Mutating a minibinder against a Bilophila wadsworthia protein

The target was a lytic transglycosylase domain-containing protein from Bilophila wadsworthia.

Target sequence: MDAAAQYNLPLAAMVGILATEGGKTGEALSNTNGTWDMGPFQINTCHVNELLQAGMAPEVILQDGCANAYAAAFILRKEYERTRNIWDAVGAYHSRTPHFRDAYLGRVRKHLIKLSHTGLAGLLPQNSSPRGAGR

Starting binder: MFKEYKFLKLSKEEKEFFAYLLGLFIDEVSKLDTNDGDDNVLAKAKVLEELAKDPKKKKYVKLFAKDVEQFI

Computed backbone of the complex, before any changes:
């Protein structure tokens, strides 16, 4: 099951949100308003009714990383359909309030920038035939 | 000042690899005892480096890199 591909969402957005939320499969953190944030993507229980209607049970979202990612993609897709702007949608995953929305997007982008410099730049091929010596 | 984002058109195989990659990232993040940020980046970088050792998988890692570059 491929949450990002099924909802036609950028994998980079999903990975950036994952890095920013940093939750753990099987763990939920309580909020003061009586809701909980579940698993790696910190899915809030306020979404439970919509998620159930889409076929995603909260106990599975909590215990299965793939189901958790699917729920995150569902939420992000809904924000993208509302805003028609992927940047606003990523921020709105956290908060629709502009100040908090924009701050969250900044954190997501910072994680992706670091990943680009550490993990992806080192993956550019050195095995292409270099001209001359320089190996 | 946001860059225009162009959604990737992915083959069935590319979609399957991206799902697999996301699952590997989730597993690595779930193992961390740490705060966010640099530890999360290093875990994902390790996953990408291991996958790129296989030339067949490396092409999919490069495709993910192009998506990340659009996003930043």
């Amino acid at each position: 099951m491929d949450a990002a591909a099924q909802y036609n969402l950028p994998l980079a957005a999903m990975v950036g949100i994952l890095a920013t939320e940093g939750g753990k499969t099987g763990e939920a953190l309580s909020n003061t308003n009586g809701t909980w944030d579940m698993g790696p993507f910190q899915i809030n229980t306020c979404h439970v009714n919509e998620l159930l209607q889409a076929g995603m049970a909260p106990e599975v979202i909590l215990q299965d990383g793939c189901a958790n990612a699917y729920a995150a993609a569902f939420i992000l897709r809904k924000e993208y359909e509302r805003t028609r702007n992927i940047w606003d949608a990523v921020g709105a995953y956290h908060s629709r309030t502009p100040h908090f929305r924009d701050a969250y997007l900044g954190r997501v982008r910072k994680h992706l920038i670091k990943l680009s410099h550490t993990g992806l730049a080192g993956l550019l091929p050195q095995n292409s035939s270099p001209r001359g010596a320089g190996r | 000042m946001f860059k225009e984002y162009k959604f990737l058109k992915l083959s069935k195989e590319e979609k399957e690899f991206f799902a697999y990659l996301l699952g590997l990232f989730i597993d690595e993040v779930s193992k961390l005892d740490t705060n966010d940020g640099d530890d999360n980046v290093l875990a994902k970088a390790k996953v990408l480096e291991e996958l790129a050792k296989d030339p067949k998988k490396k092409k999919y890692v490069k495709l993910f890199a192009k998506d990340v570059e659009q996003f930043i």

Nothing was tested at the bench, so every structure and binding effect here is a model's prediction.

1. The first mutant was Glu16Leu/Ala45Val/Asp67Ser/Val68Ser. The binder's Asp67 had hydrogen-bonded to the target's Leu11 and Ala12 backbone, Val68 had rested against target Leu112 and Leu120, and the other two touched little. Placed in the starting design, our first reference, the mutations shifted predicted binding very unfavorably. The mutant could not be positioned reliably, perhaps because the serines gave up both a polar anchor and a hydrophobic contact.

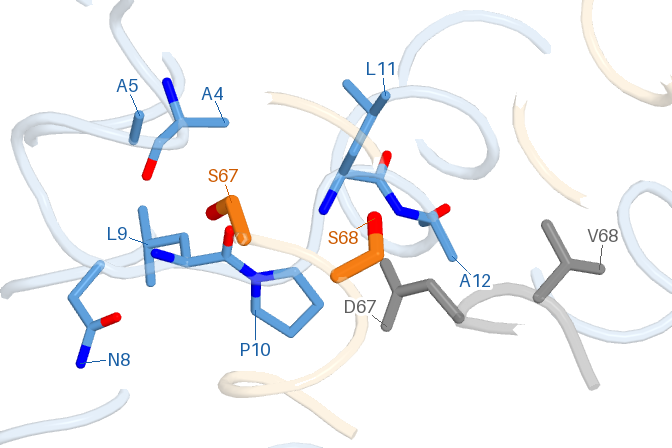
Val68Ser and Asp67Ser, overlaid on the earlier pose near target Pro10, Leu11 and Ala12, with old side chains gray, new ones orange and target residues blue. Dashes in these pictures mark polar contacts in a single prediction; the text counts only contacts that most of the models share.

2. Ser30Gln/Ala45Gln/Asp67Leu replaced the same aspartate and two small residues that brushed the target around its Thr25 and Thr118. As far as predicted binding went, this was detrimental. The glutamines hydrogen-bonded to those threonines, but Leu67 made no lasting contact. Leucine's side chain cannot accept hydrogen bonds, a loss that may have outweighed the gains.

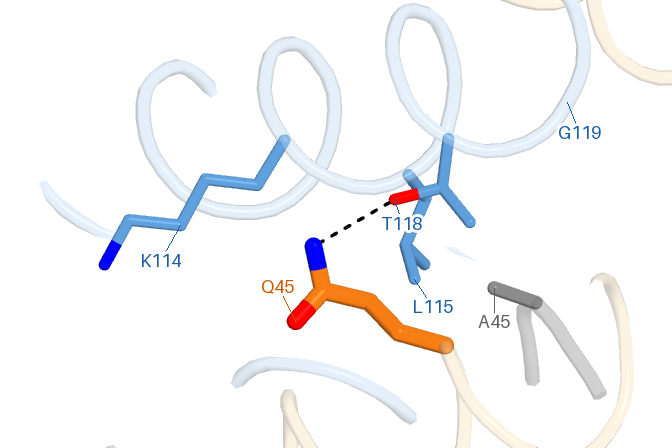
Ala45Gln beside target Leu115, Thr118 and Gly119.

3. Phe18Tyr/Asp67Glu altered a ring lying against the target's Leu11 and lengthened the acid. With both applied, binding was expected to strengthen, and this mutant became the reference. Tyr18 kept its contact, while Glu67 retained both hydrogen bonds and added packing against target Pro10 and Leu11. A longer acid plausibly fitted better at the start of this target helix, where backbone NH groups lack partners.

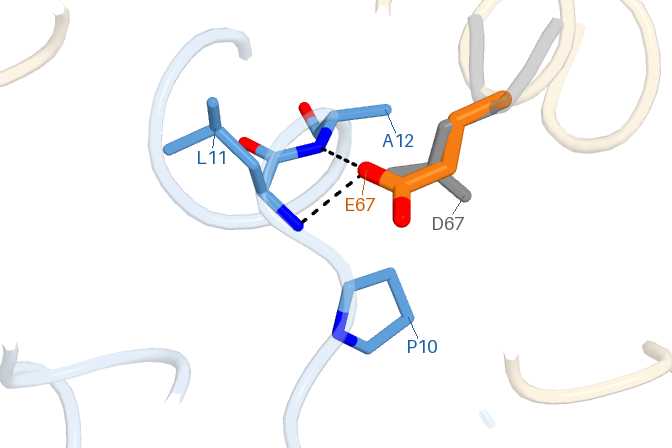
Asp67Glu beside target Pro10, Leu11 and Ala12.

4. In Phe7Ala/Ala19Ser/Val68Ile, the old residues had touched, respectively, the target's Pro10 and Tyr80, its Met1 and Asp2, and its Leu120. Placed in the reference, the trio moved computed binding sharply for the worse. Ser19 gained hydrogen bonds, but Ala7 lost contact and Ile68 switched to target Leu112. The binder's Phe71 also lost several contacts, suggesting that helix 3 sat less well.

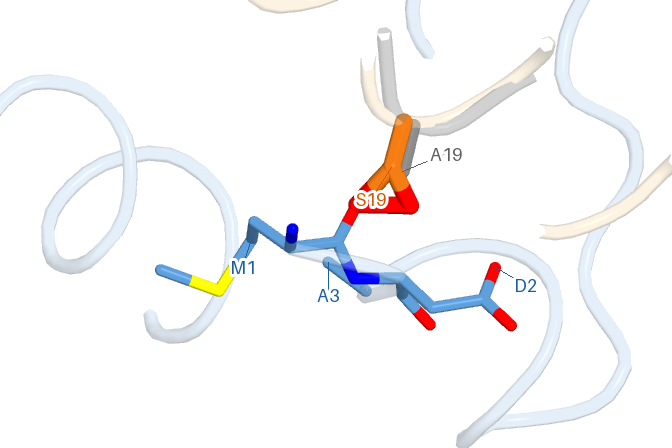
Ala19Ser beside target Met1, Asp2 and Ala3.

5. Ala19Lys/Leu22His/Val68Trp/Glu69His changed Ala19 and Val68 again, along with Leu22, which lay against the target's Leu11, and Glu69, which hydrogen-bonded to its Ser116. For modelled binding, the set was severely detrimental. No trustworthy arrangement of the complex emerged. Tryptophan may have crowded valine's space, and polar histidine may have suited a greasy patch poorly.

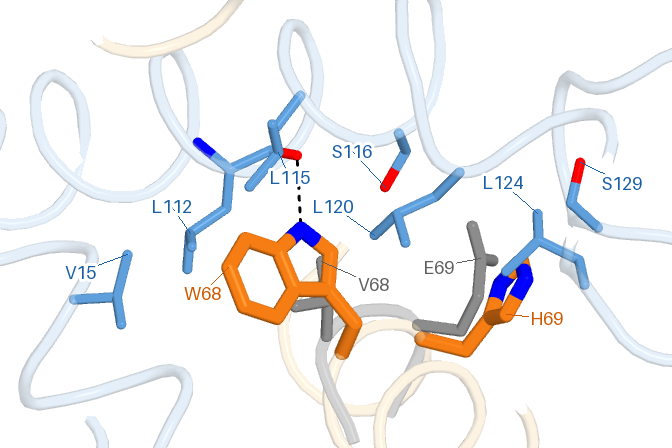
Val68Trp and Glu69His near target Leu112, Ser116, Leu120 and Leu124.

6. Leu10Met/Lys44Ile/Lys66Glu involved peripheral residues. Leu10 had no persistent contact, Lys44 grazed the target's Val15, Leu18, Ala19 and Leu115, and Lys66 grazed its Leu124. With these applied, the interaction was predicted to strengthen, and all three were carried forward. Only Ile44 engaged the target, settling against its Val15 and Leu115. Replacing a charge with a branched hydrocarbon on that nonpolar surface was the likeliest benefit, though it was never tested alone.

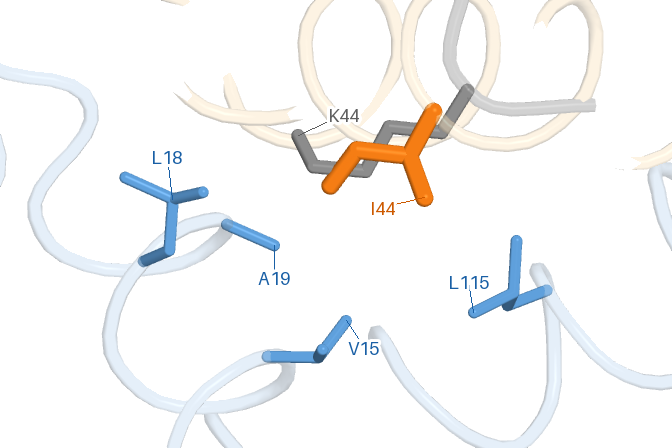
Lys44Ile beside target Val15, Leu18, Ala19 and Leu115.

7. Next came Phe2Leu/Lys15Tyr/Glu16Asp/Phe64Tyr. Phe2 had touched the target's Trp87 and Arg109, Lys15 its Ala5, and Phe64 its Leu11, Ala12, Val15 and Leu115, while Glu16 was free. In the reference, these shifted predicted binding unfavorably. Leu2 lost contact, Tyr15 hydrogen-bonded to target Tyr70, and Tyr64 kept its neighbors and added target Leu120. Placing a hydroxyl among hydrocarbons may have been costly.

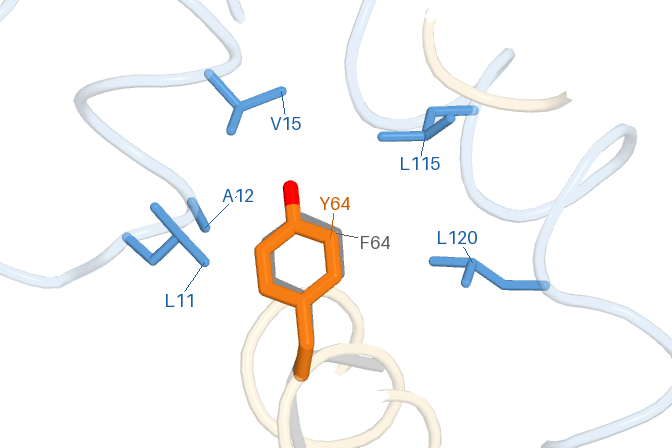
Phe64Tyr among target Leu11, Ala12, Val15, Leu115 and Leu120.

8. Tyr5Phe/Ala52Lys changed a ring resting on the target's Pro10, Ile86 and Trp87, and an alanine just reaching its Leu123. As far as computed binding went, the pair was neutral, and the reference stood. Phe5 kept the same partners, so the hydroxyl seemed dispensable. Lys52 hydrogen-bonded to the backbone of target Gly119 and Ala121, with no evident net benefit.

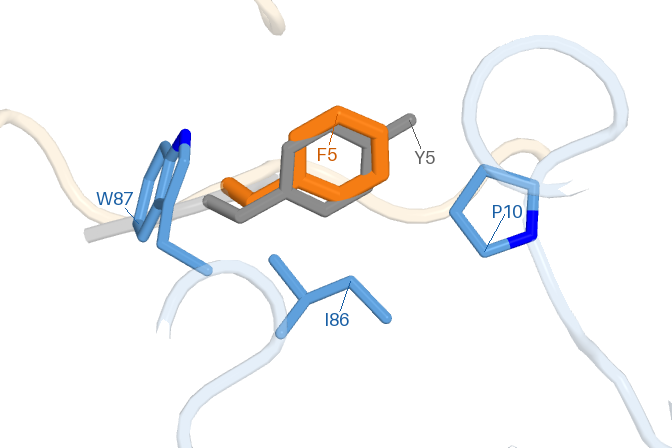
Tyr5Phe beside target Pro10, Ile86 and Trp87.

9. In Lys3Leu/Ile72Phe, Lys3 had skimmed the target's Trp87, while the terminal Ile72 had lain against its Leu112 and Ile113 and made a backbone hydrogen bond to its Arg109. With both applied, binding was expected to weaken. Leu3 stayed marginal, and Phe72 kept every partner and added target Ser116, so the contacts did not explain the decline.

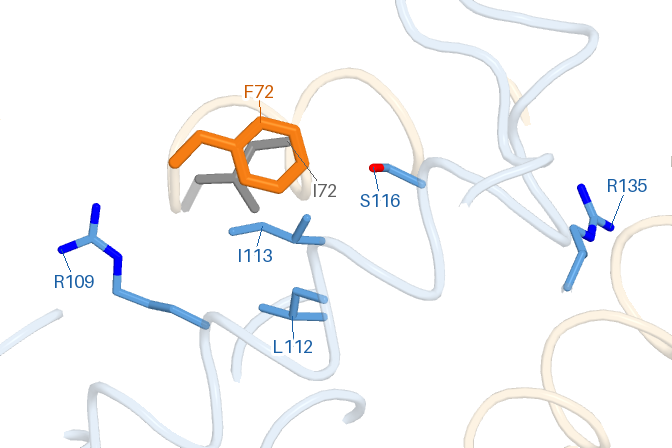
Ile72Phe near target Arg109, Leu112, Ile113 and Ser116.

10. Ala45Arg/Phe64Met/Ile72Met replaced an alanine touching the target's Thr118 and the two hydrophobic residues just discussed. Introduced into the reference, they pushed modelled binding in an unfavorable direction. Arg45 hydrogen-bonded to the backbone of that threonine, but Met64 lost target Ala12 and Leu115, and Met72 lost target Leu112. Flexible methionines probably filled these sites less well.

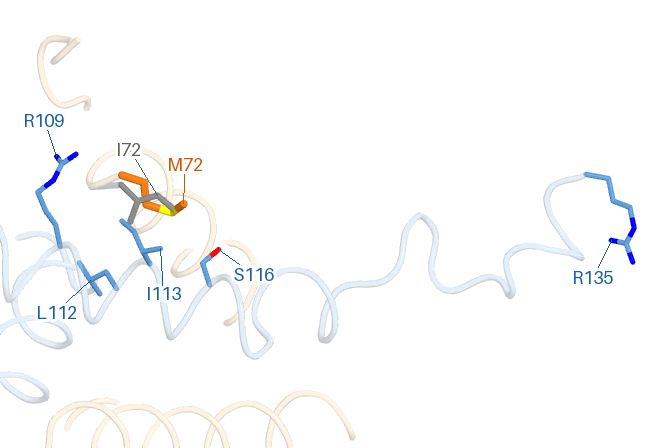
Ile72Met near target Arg109, Leu112, Ile113 and Ser116.

11. Tyr18Gln/Ala19Leu/Ala45Ser/Glu67Arg changed residues that met, in order, the target's Leu11, Asp2, Thr118, and Pro10 through Ala12. For predicted binding, the combination was neutral and was not kept. Gln18 held its contact, Leu19 lost its own, and Arg67 gave up the backbone hydrogen bonds. Ser45 made new ones to target Thr118 and Gly119, possibly compensating. The acid at binder position 67 was apparently not indispensable.

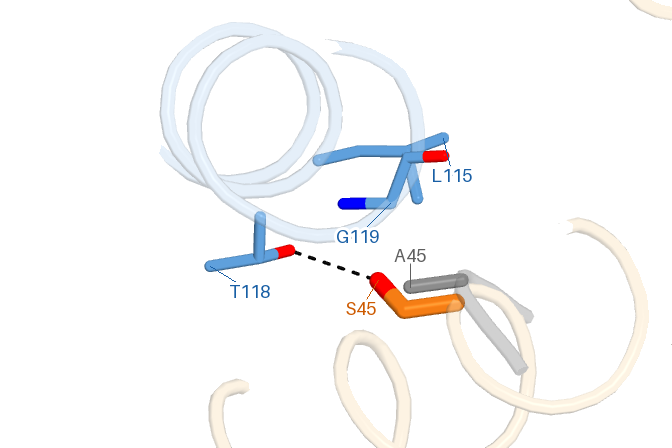
Ala45Ser beside target Leu115, Thr118 and Gly119.

12. In Lys3Phe/Tyr18Val/Leu22His/Ala65Glu, Lys3 had been marginal, Tyr18 and Leu22 had shared the target's Leu11, Leu22 had also reached its Met14, and Ala65 had touched its Leu120. With these applied, binding was predicted to weaken greatly. The binder shifted, bringing Val18 and His22 against target Ala69 and pulling its own Tyr5 off its patch, while Glu65 made no contact. Polar groups at two hydrophobic contacts may have dislodged it.

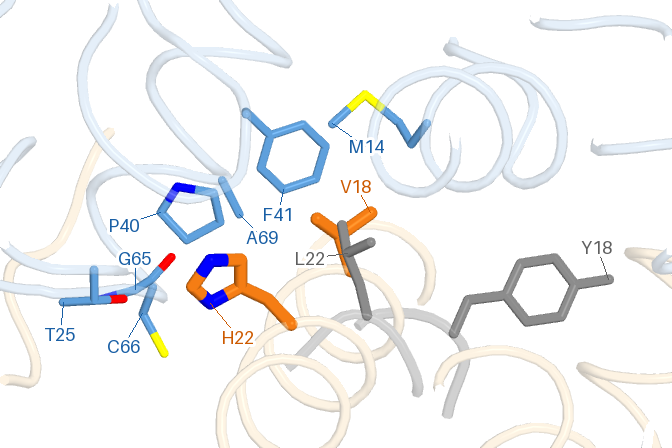
Leu22His and Tyr18Val near target Met14, Cys66 and Ala69.

13. Tyr18Phe/Leu32Val restored the original ring beside the target's Leu11 and shortened a loop residue with a backbone hydrogen bond to its Lys24. These left computed binding about where it was, and the reference was retained. Both contacts survived, though neighboring binder residues lost hydrogen bonds. The hydroxyl seemed to matter little, hinting that Glu67 had supplied the gain in mutant 3.

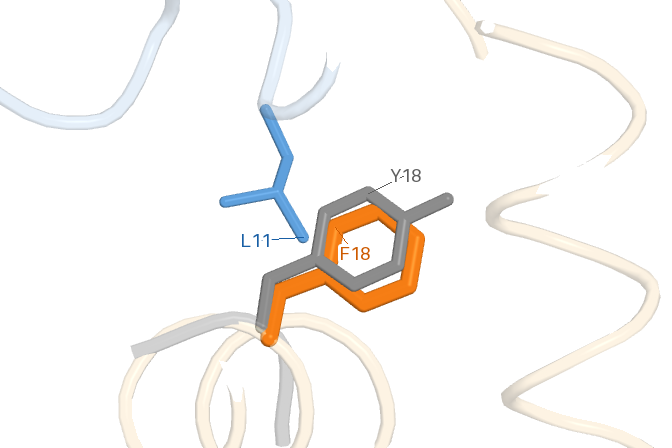
Tyr18Phe beside target Leu11.

14. Phe7Gly/Phe71Tyr changed the ring against the target's Pro10 and Tyr80 and another nestled among its Ala13, Ile86, Trp87, Val90 and Leu112. As far as modelled binding went, this was neutral, and neither was adopted. Gly7 lost contact and Tyr71 lay against only target Pro10 and Trp87. The binder's Phe2 reached target Val108 and Leu112, perhaps making up the difference. Losing the Phe7 ring thus seemed insufficient to explain mutant 4.

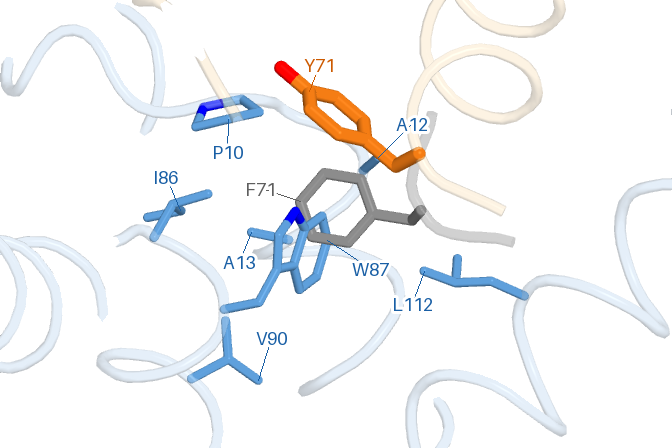
Phe71Tyr near target Pro10, Ile86, Trp87, Val90 and Leu112.

15. Phe2Lys/Tyr5Phe/Gly23Asn/Ala52Lys repeated the pair from mutant 8, also replacing Phe2, which touched the target's Trp87 and Arg109, and the unengaged Gly23. With all four applied, binding was expected to strengthen, and this became the reference. Phe5 and Lys52 behaved as before, while Lys2 and Asn23 merely brushed target Asn85 and Cys66, respectively. Since the pair alone had been neutral, the additions presumably mattered. Replacing glycine may have steadied helix 1, but the contacts offered no clear explanation.

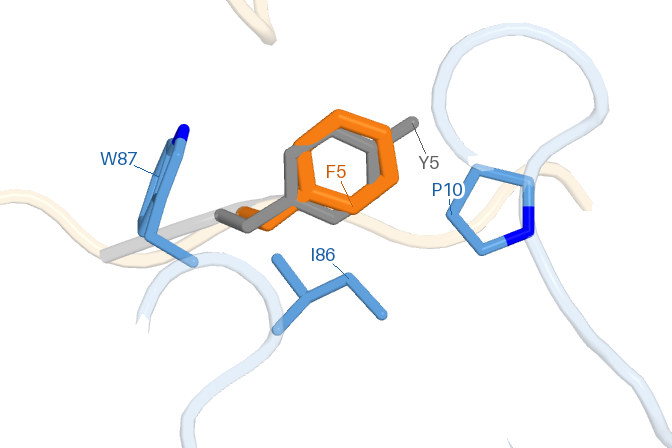
Tyr5Phe against target Pro10, Ile86 and Trp87.

16. Phe7Tyr/Ile26Val added a hydroxyl to the ring beside the target's Pro10 and Tyr80, and trimmed a residue seated among its Leu18, Pro40, Phe41 and Gly65. In the reference, they shifted predicted binding unfavorably. Tyr7 lost contact, while Val26 kept all four partners. Because losing the position 7 contact had been tolerated in mutant 14, looser filling by valine was a plausible cause.

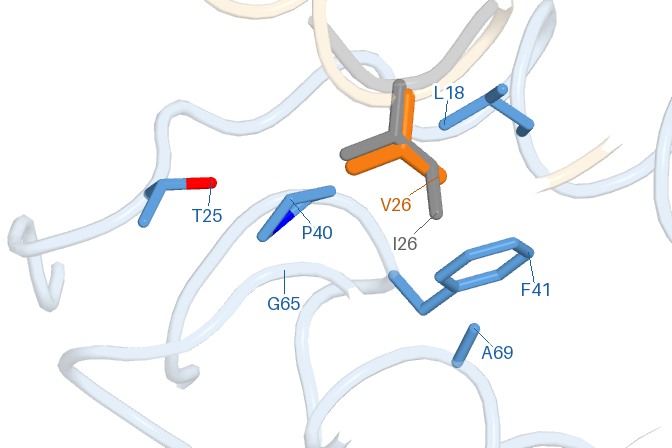
Ile26Val among target Leu18, Pro40, Phe41 and Gly65.

17. In Ala19Lys/Leu32Ile/Glu69Arg/Gln70Glu, the old residues had met, in order, the target's Asp2, Lys24, Leu124 and, faintly, Trp87. For computed binding, the set was detrimental. Lys19 moved to target Met1 and Arg69 only grazed target Leu124, while the other two contacts persisted. Several small losses around the rim may have added up.

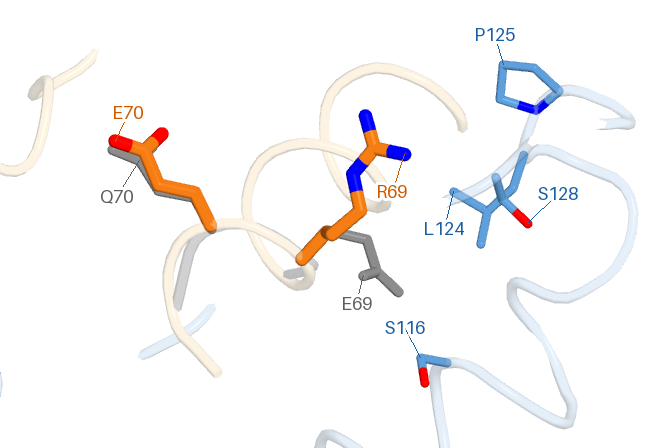
Glu69Arg and Gln70Glu near target Ser116, Leu124, Pro125 and Ser128.

The best design was mutant 15, which also carried the mutations of mutants 3 and 6. It had a confidently modelled interface and was predicted to bind far better than the starting design.

Final binder: MKKEFKFLKMSKEEKEFYAYLLNLFIDEVSKLDTNDGDDNVLAIAKVLEELKKDPKKKKYVKLFAEEVEQFI

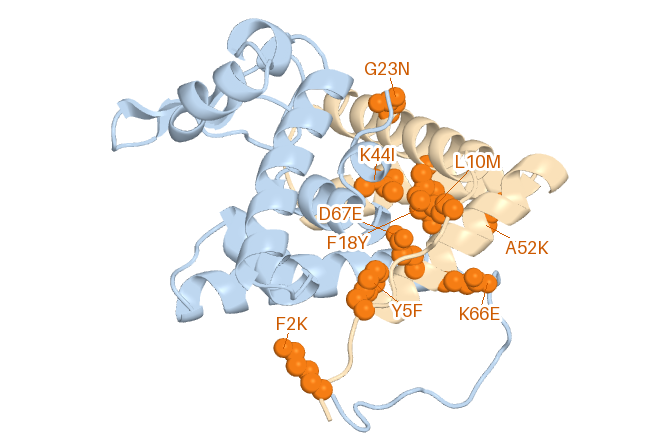
The final complex, with the target pale blue, the binder pale orange and side chains that differ from the start as orange spheres.

The predictions favored a hydrophobic center. On the binder, that meant Leu22 against the target's Leu11 and Met14, Ile26 in the pocket by its Pro40 and Phe41, and Ile44 and Phe64 over its Val15 and Leu115. The binder's Val68 and Ile72 covered the area around target Leu112, and rings at binder positions 5 and 71 flanked target Trp87.

Polar groups were favored where they could reach the target's backbone, notably binder Glu67 at target Leu11 and Ala12, although extra hydrogen bonds at the rim did not reliably help. The predictions argued against histidine at binder position 22, replacing Val68, Phe64 or Ile72, and shortening Ile26. Every mutant combined several mutations, so these preferences remain inferences.